Q: What surface does this minibinder cover on its target, a putative bacterial esterase?

Target: MGHIGIEFIEKGSDFLRATLPVDQRTVQPMGILHGGASVVLAETLGSVASHLAIDDTHYAVGLEINANHIKSAREGLVTGMVTTVHLGKRTHVWDISIRNGKNQLICVSRLTMAILVVS

Starting binder: SPNMTDKDFMELLIRVVEEAQDAGAAEYRRETGDYSDPSEVDDEVGAVQMPFVNAAFRGAVLEYKKALRNQ

A model of the two together, with the target as the first chain:
């Protein structure tokens, strides 16, 4: 148990990147990266991205996420990249792609964040 | 300069997510009575952890933006 090793590695004006290790923390019993770990990486990226995009009178909470798991990963790092689909007043929509060290697609995800007023 | 660089911010994010995941896991154990060692990738554990994680990210972002304003 414990932390699964997400590390943020790069921030640009319109993207954010983070890595997730493929090791005993994140693999299912057969040694393949667990789909749930990919979803955690995607939600993490989107939450940070939304909070960067709003001011301190608001906060963001996850509303819905979907993910399609494309290729298995057994070792190394996978890198997630979040980019904007929509920045609405009450809703943000994020695209997350997760790729291995050969730049092959491991997972694609779409995340919706609800933007709420701090009361 | 003594501002918070993007690298400093990303290191802060790493630290706060780990702390928030620990807090959420503790809350999961308290709410359910399940003191076994739940997987952090489990949907039920994740749902309990996400409010803590979101609050931690908001705090880190606010700290980063405050540092930028003080430059």
């Amino acid at each position: 148990m414990g932390h699964i090793g997400i590390e943020f590695i790069e921030k640009g004006s319109d993207f954010l990147r983070a890595t997730l290790p493929v090791d005993q923390r994140t693999v299912q019993p057969m040694g393949i990266l667990h789909g749930g770990a990919s979803v955690v990486l995607a939600e993490t990226l989107g939450s940070v991205a939304s909070h960067l995009a709003i001011d301190d009178t608001h906060y963001a909470v996850g509303l819905e996420i979907n993910a399609n798991h494309i290729k298995s990963a057994r070792e190394g790092l996978v890198t997630g990249m979040v980019t904007t689909v929509h920045l609405g007043k009450r809703t943000h929509v994020w695209d997350i792609s997760i790729r291995n060290g050969k730049n092959q697609l491991i997972c694609v995800s779409r995340l919706t964040m609800a933007i709420l007023v701090v009361s | 300069s003594p501002n918070m660089t993007d690298k400093d911010f990303m290191e802060l994010l790493i630290r706060v997510v780990e702390e928030a995941q620990d807090a959420g896991a503790a809350e999961y154990r308290r709410e359910t009575g399940d003191y076994s060692d739940p997987s952090e990738v489990d949907d039920e554990v994740g749902a309990v952890q996400m409010p803590f994680v979101n609050a931690a990210f908001r705090g880190a972002v606010l700290e980063y933006k405050k540092a930028l304003r003080n430059q």

A: Two helices of the 71-residue binder cover the target's N-terminal loop, the strand from Glu7 to Lys11, the helix from Gly36 to Leu52, and the stretch through Tyr59. All structures and binding outcomes here are computed predictions, not experimental measurements.

Q: The start is our reference. R15K and E63R replace binder residues with no steady target contact. Is this mutant predicted to bind more strongly?

A: No, about as well. Neither new side chain settles against the target, which probably explains it.

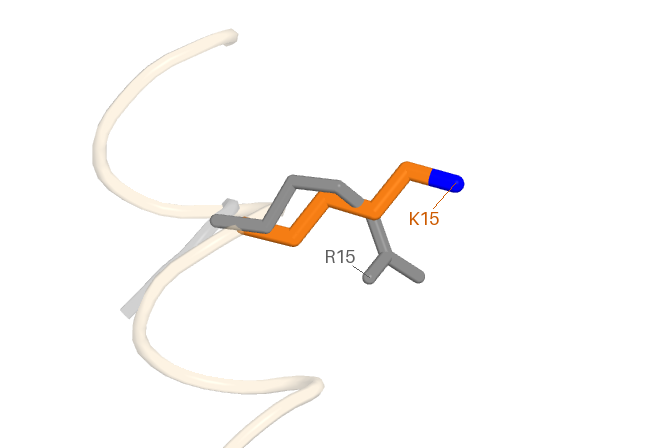
R15K, with the old side chain gray and the new orange; target residues, blue elsewhere, are too distant to draw. Only one of the repeated predictions is pictured each time, with dashes for its possible hydrogen bonds; some don't hold up in repeat predictions, and the text doesn't count them.

Q: In the first helix, Leu13 rests on target Phe8 and Val48, and Ile14 on target Glu7. What is expected of L13F with I14V?

A: Probably far weaker engagement, and no reliable bound arrangement emerges. The ring may crowd the site, though shortening Ile14 could also matter.

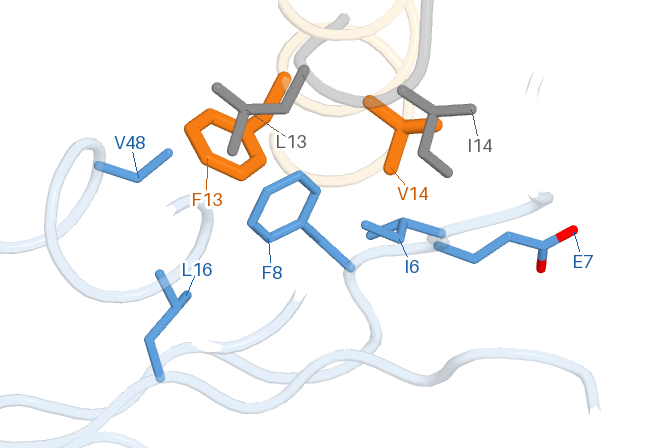
L13F and I14V laid onto the reference pose, near target Glu7, Phe8 and Val48.

Q: Binder Glu18 lies against target His3 and hydrogen-bonds to it through its backbone. With I14K and E18P, does the modelled binder hold on as well?

A: No, less well. Lys14 only grazes target Glu7, Pro18 still meets His3, and the binder shifts, parting its Phe57 from target Phe8. Proline may distort the helix, but either replacement could be responsible.

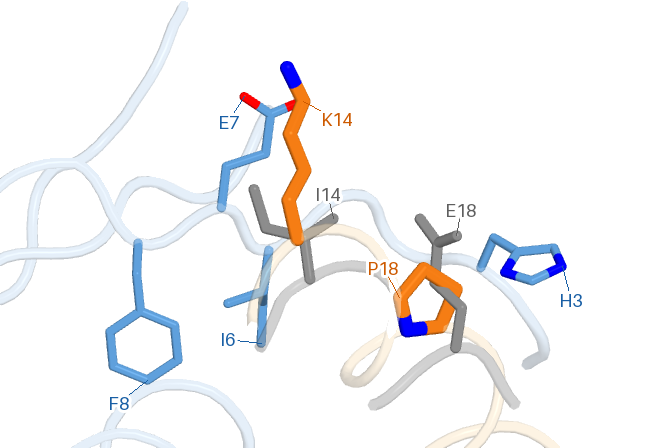
I14K and E18P beside target His3, Glu7 and Phe8.

Q: Binder loop residue Asp37 hydrogen-bonds to the backbone of target Met1. Second-helix Arg58 does so at target Asp56 and His58, while leaning on His51 and Tyr59. Could D37F with R58K boost predicted binding?

A: No, it likely reduces binding. Both new residues keep the packing but lose those hydrogen bonds, a plausible cost at either site.

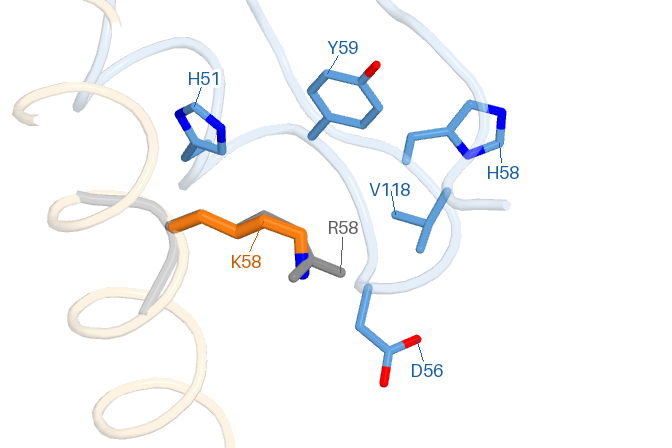
R58K among target His51, Asp56, His58 and Tyr59.

Q: Is computed binding impaired by E18S, at the contact with target His3?

A: No, it's preserved. Ser18 hardly reaches His3, suggesting that the glutamate is dispensable. The reference stays.

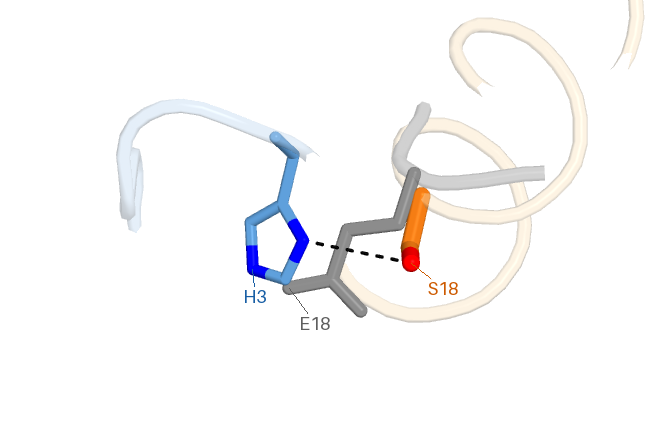
E18S beside target His3.

Q: First-helix Met10 lies along target Phe8, Ile9 and Glu10. Does M10L with E18A leave predicted binding intact?

A: Yes, and improves it, so this becomes the reference. Leu10 covers the same strand residues and Ala18 touches target His3. Binder Ile14 and Val17 now reach target Phe8, and binder Gln21 bonds to the backbone of target Ile4, although binder Asp37 releases target Met1. The helix may seat better, but neither replacement can take sole credit.

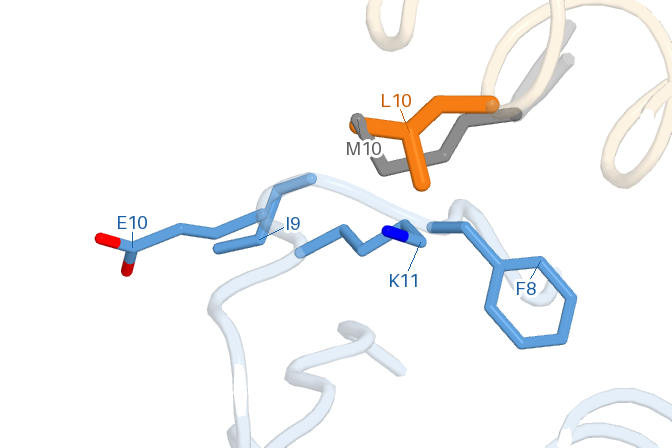
M10L against target Phe8, Ile9, Glu10 and Lys11.

Q: What is the prediction for L13Y alone, where leucine meets target Phe8 and Val48?

A: Probably far weaker engagement, with no dependable placement of the binder. This hydrophobic spot seems too tight for a large ring with a polar tip.

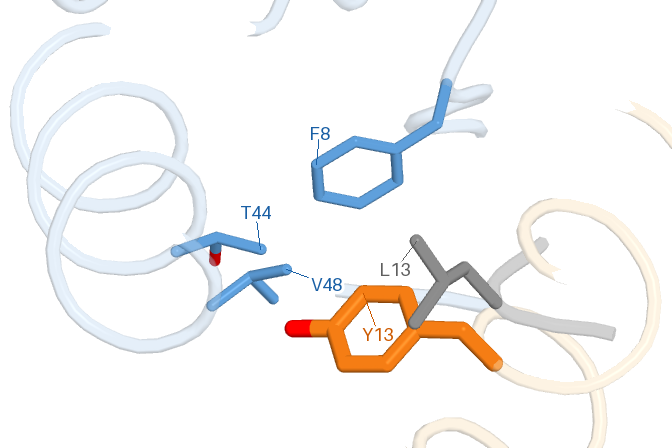
L13Y near target Phe8, Thr44 and Val48.

Q: Binder Ala18 touches target His3, and second-helix Phe57 sits on target Phe8, Thr44, Ser47 and Val48. With A18L and F57Y, is the binder expected to hold on as well?

A: No, far less well. Both new residues keep their partners, but binder Ile14 and Val17 leave target Phe8, and binder Gln21 loses its bond to target Ile4. Added bulk at either position may lift the first helix, and burying a hydroxyl could be costly.

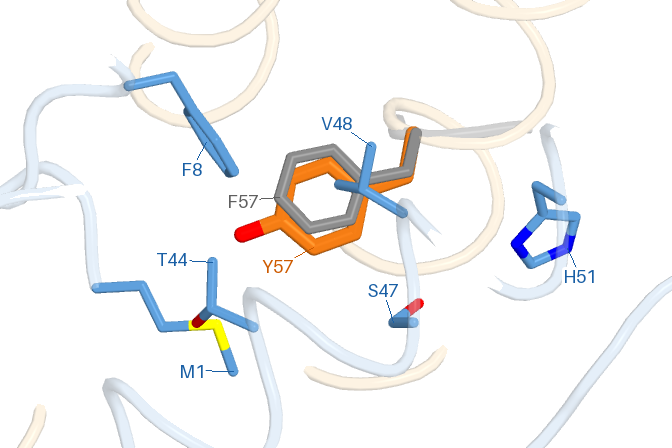
F57Y among target Phe8, Thr44, Ser47 and Val48.

Q: Ser39, early in the second helix, skims the target loop from Gln24 to Val27. Could S39D boost modelled binding?

A: No, it likely stays level. Asp39 only brushes target Met1 and Arg25, apparently too loosely for its charge to help.

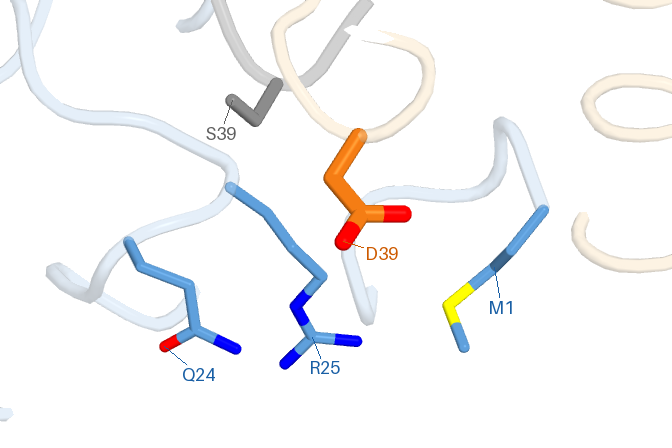
S39D near target Met1, Gln24 and Arg25.

Q: L10K and L13I replace the two binder leucines touching target Phe8. Is predicted binding impaired?

A: Yes, severely, and no convincing complex forms. Lysine may bring charge into a hydrophobic contact, or isoleucine's branching may fit poorly; this pair cannot separate the two.

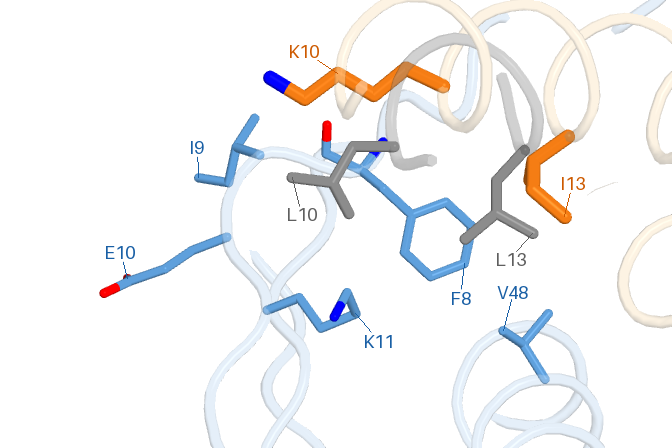
L10K and L13I beside target Phe8, Ile9, Glu10 and Val48.

Q: Second-helix Val41 now only grazes the target around His34, Gly36 and Ala37. Does V41T leave computed binding intact?

A: Yes, essentially untouched. Thr41 rests on target His34, and this marginal position seems to accept a polar side chain of similar size.

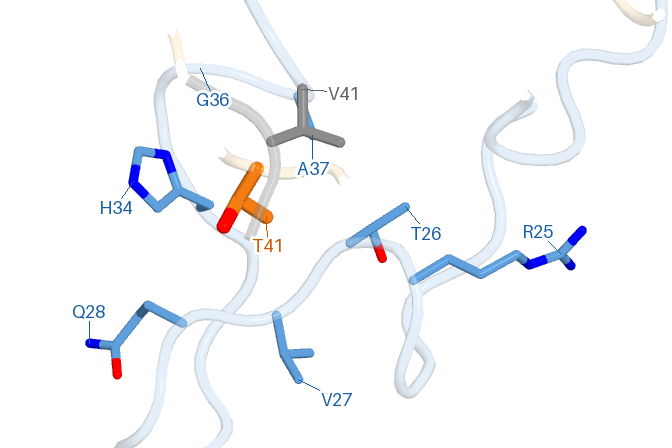
V41T near target Arg25, His34, Gly36 and Ala37.

Q: In the first helix, Val17 touches target Phe8, while Asp22 hydrogen-bonds to target His3 and the backbone of Gly2 and His3. Do V17I and D22Q give a stronger predicted binder?

A: No, a weaker one. Ile17 meets target Ile6 and Thr44 instead, and Gln22 stays in contact without those hydrogen bonds. Either the lost bonds or the altered packing could explain it.

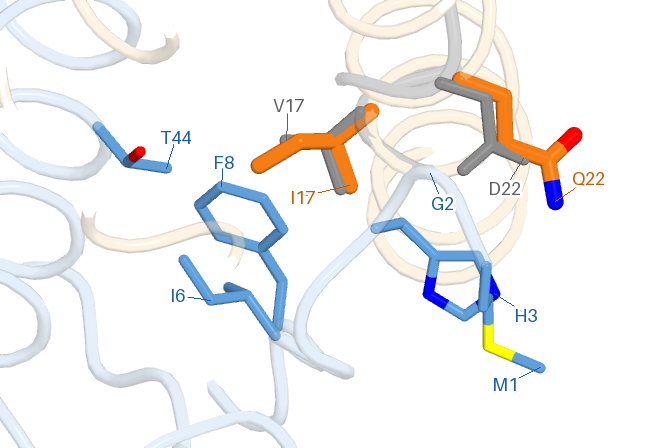
V17I and D22Q with target Gly2, His3, Ile6, Phe8 and Thr44.

Q: Binder Leu10 covers target Phe8 through Glu10, and binder Ile14 covers Glu7 and Phe8. What is expected of L10R with I14V?

A: Probably far weaker engagement, with no trustworthy arrangement to inspect. As with lysine, a charge at position 10 may be unwelcome, though valine also offers the strand less surface.

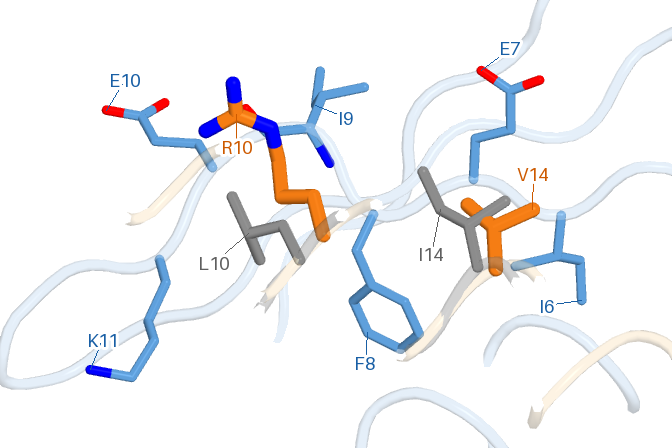
L10R and I14V along target Ile6 through Lys11.

Q: F57I replaces the ring lying on target Phe8, Thr44, Ser47 and Val48. Does this mutant hold on as well in the prediction?

A: Yes, even better, and it becomes the reference. Ile57 contacts target Ser47, Val48 and His51, while binder Val17 gains target Thr44. A smaller hydrophobic residue may let both helices settle more comfortably.

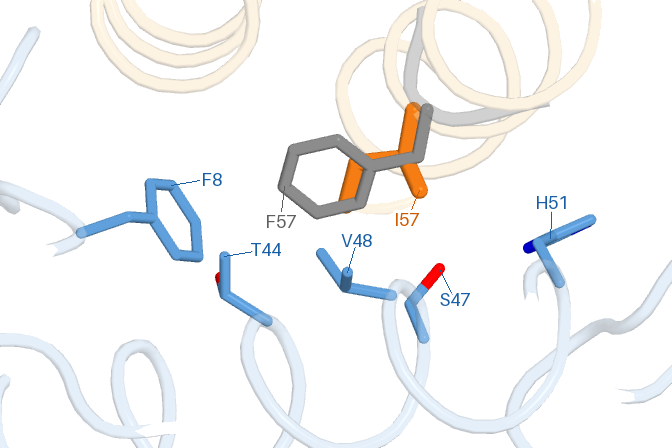
F57I among target Phe8, Thr44, Ser47, Val48 and His51.

Q: First-helix Ala25 scarcely reaches target Gly2. Could A25M boost computed binding?

A: No, it likely stays level. Met25 lies against Gly2, but binder Arg29 loses its bond to the backbone of target Met1, perhaps an even trade.

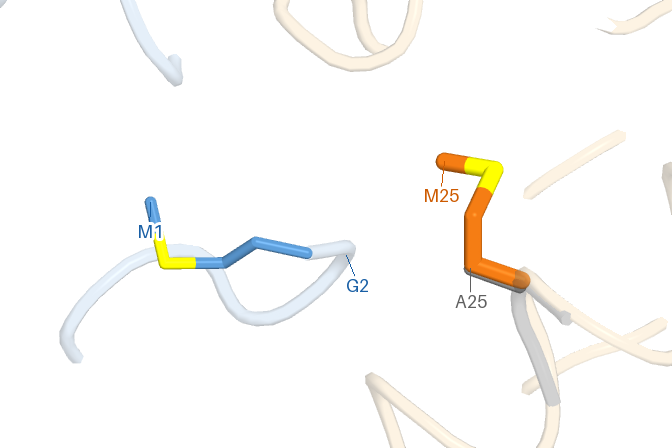
A25M beside target Met1 and Gly2.

Q: L13R and I14L alter the binder's contacts with target Glu7, Phe8 and Val48. Is modelled binding impaired?

A: Yes, greatly, and the binder's placement becomes uncertain. Arginine in the hydrophobic site of Leu13 is a likely cause, though I14L may contribute.

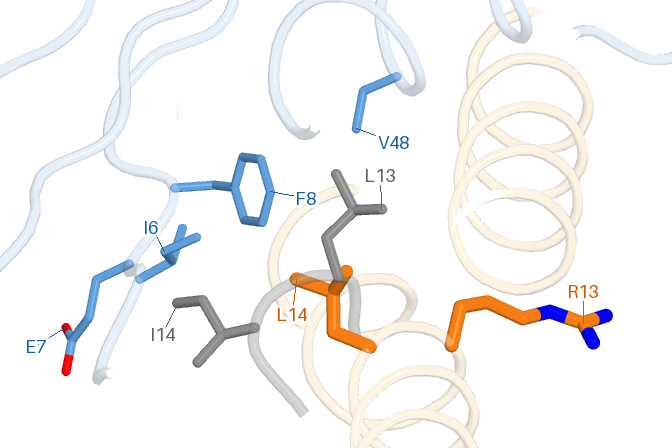
L13R and I14L laid onto the reference pose, near target Glu7, Phe8 and Val48.

Q: In the second helix, Ser39 skims target Gln24, Arg25 and Val27, and Asp42 just reaches target His34. Do S39V and D42L leave predicted binding intact?

A: Yes, and they improve it, so both are kept. Val39 nestles against target Arg25 and Thr26, and Leu42 against target His34, Gly36 and Ala37, although binder Val41 loses a backbone hydrogen bond to His34. Together, the nonpolar side chains probably turn a loose edge into a packed one.

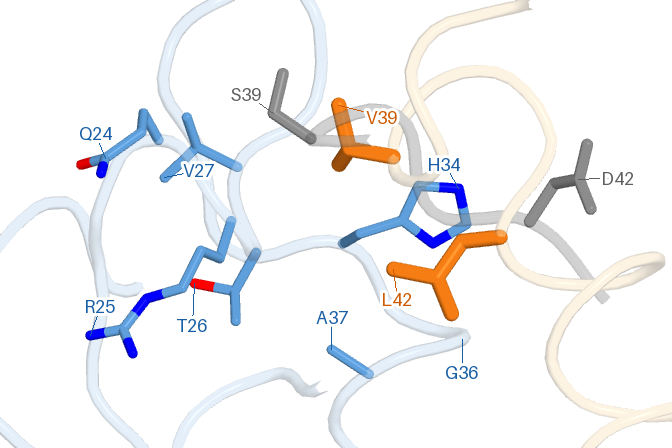
S39V and D42L, with the old binder laid onto the new pose, near target Arg25, Thr26, His34, Gly36 and Ala37.

Q: Which design is best overall?

A: The one carrying M10L, E18A, S39V, D42L and F57I. It is predicted to bind far better than the start, with a confidently modelled interface.

Its sequence: SPNMTDKDFLELLIRVVAEAQDAGAAEYRRETGDYSDPVEVLDEVGAVQMPFVNAAIRGAVLEYKKALRNQ

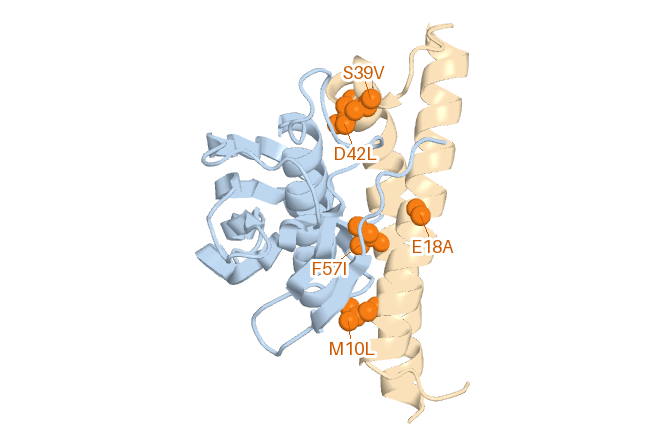
The final complex, with the target pale blue, the binder pale orange and side chains that differ from the start as orange spheres.

Q: So what does this target want from a binder?

A: The predictions favor medium-sized aliphatic side chains around target Phe8 and Val48: binder Leu10, Leu13, Ile14, Val17 and Ile57. The clearest evidence comes from single replacements, where leucine far outperforms tyrosine at 13 and isoleucine beats phenylalanine at 57. They also favor the nonpolar pair Val39 and Leu42 against the target's Arg25 and His34 region.

Polar contacts flank that core. Binder Gln21, Asp22 and Arg29 hydrogen-bond to the target's N-terminal backbone, and binder Arg58 to the backbone of target Asp56 and His58. Binder Asn54, Tyr64 and Lys65 add further hydrogen bonds, and Phe9 and Val61 cover target Leu52, though no mutant tests these.

The predictions argue against rings at binder position 13 and, on the less certain evidence of paired replacements, against positive charge at 10, 13 or 14, proline or leucine at 18, tyrosine at 57, and giving up the hydrogen bonds at 22 or 58. Positions 15, 25, 41 and 63 tolerate the replacements tried, and a small residue suffices at 18.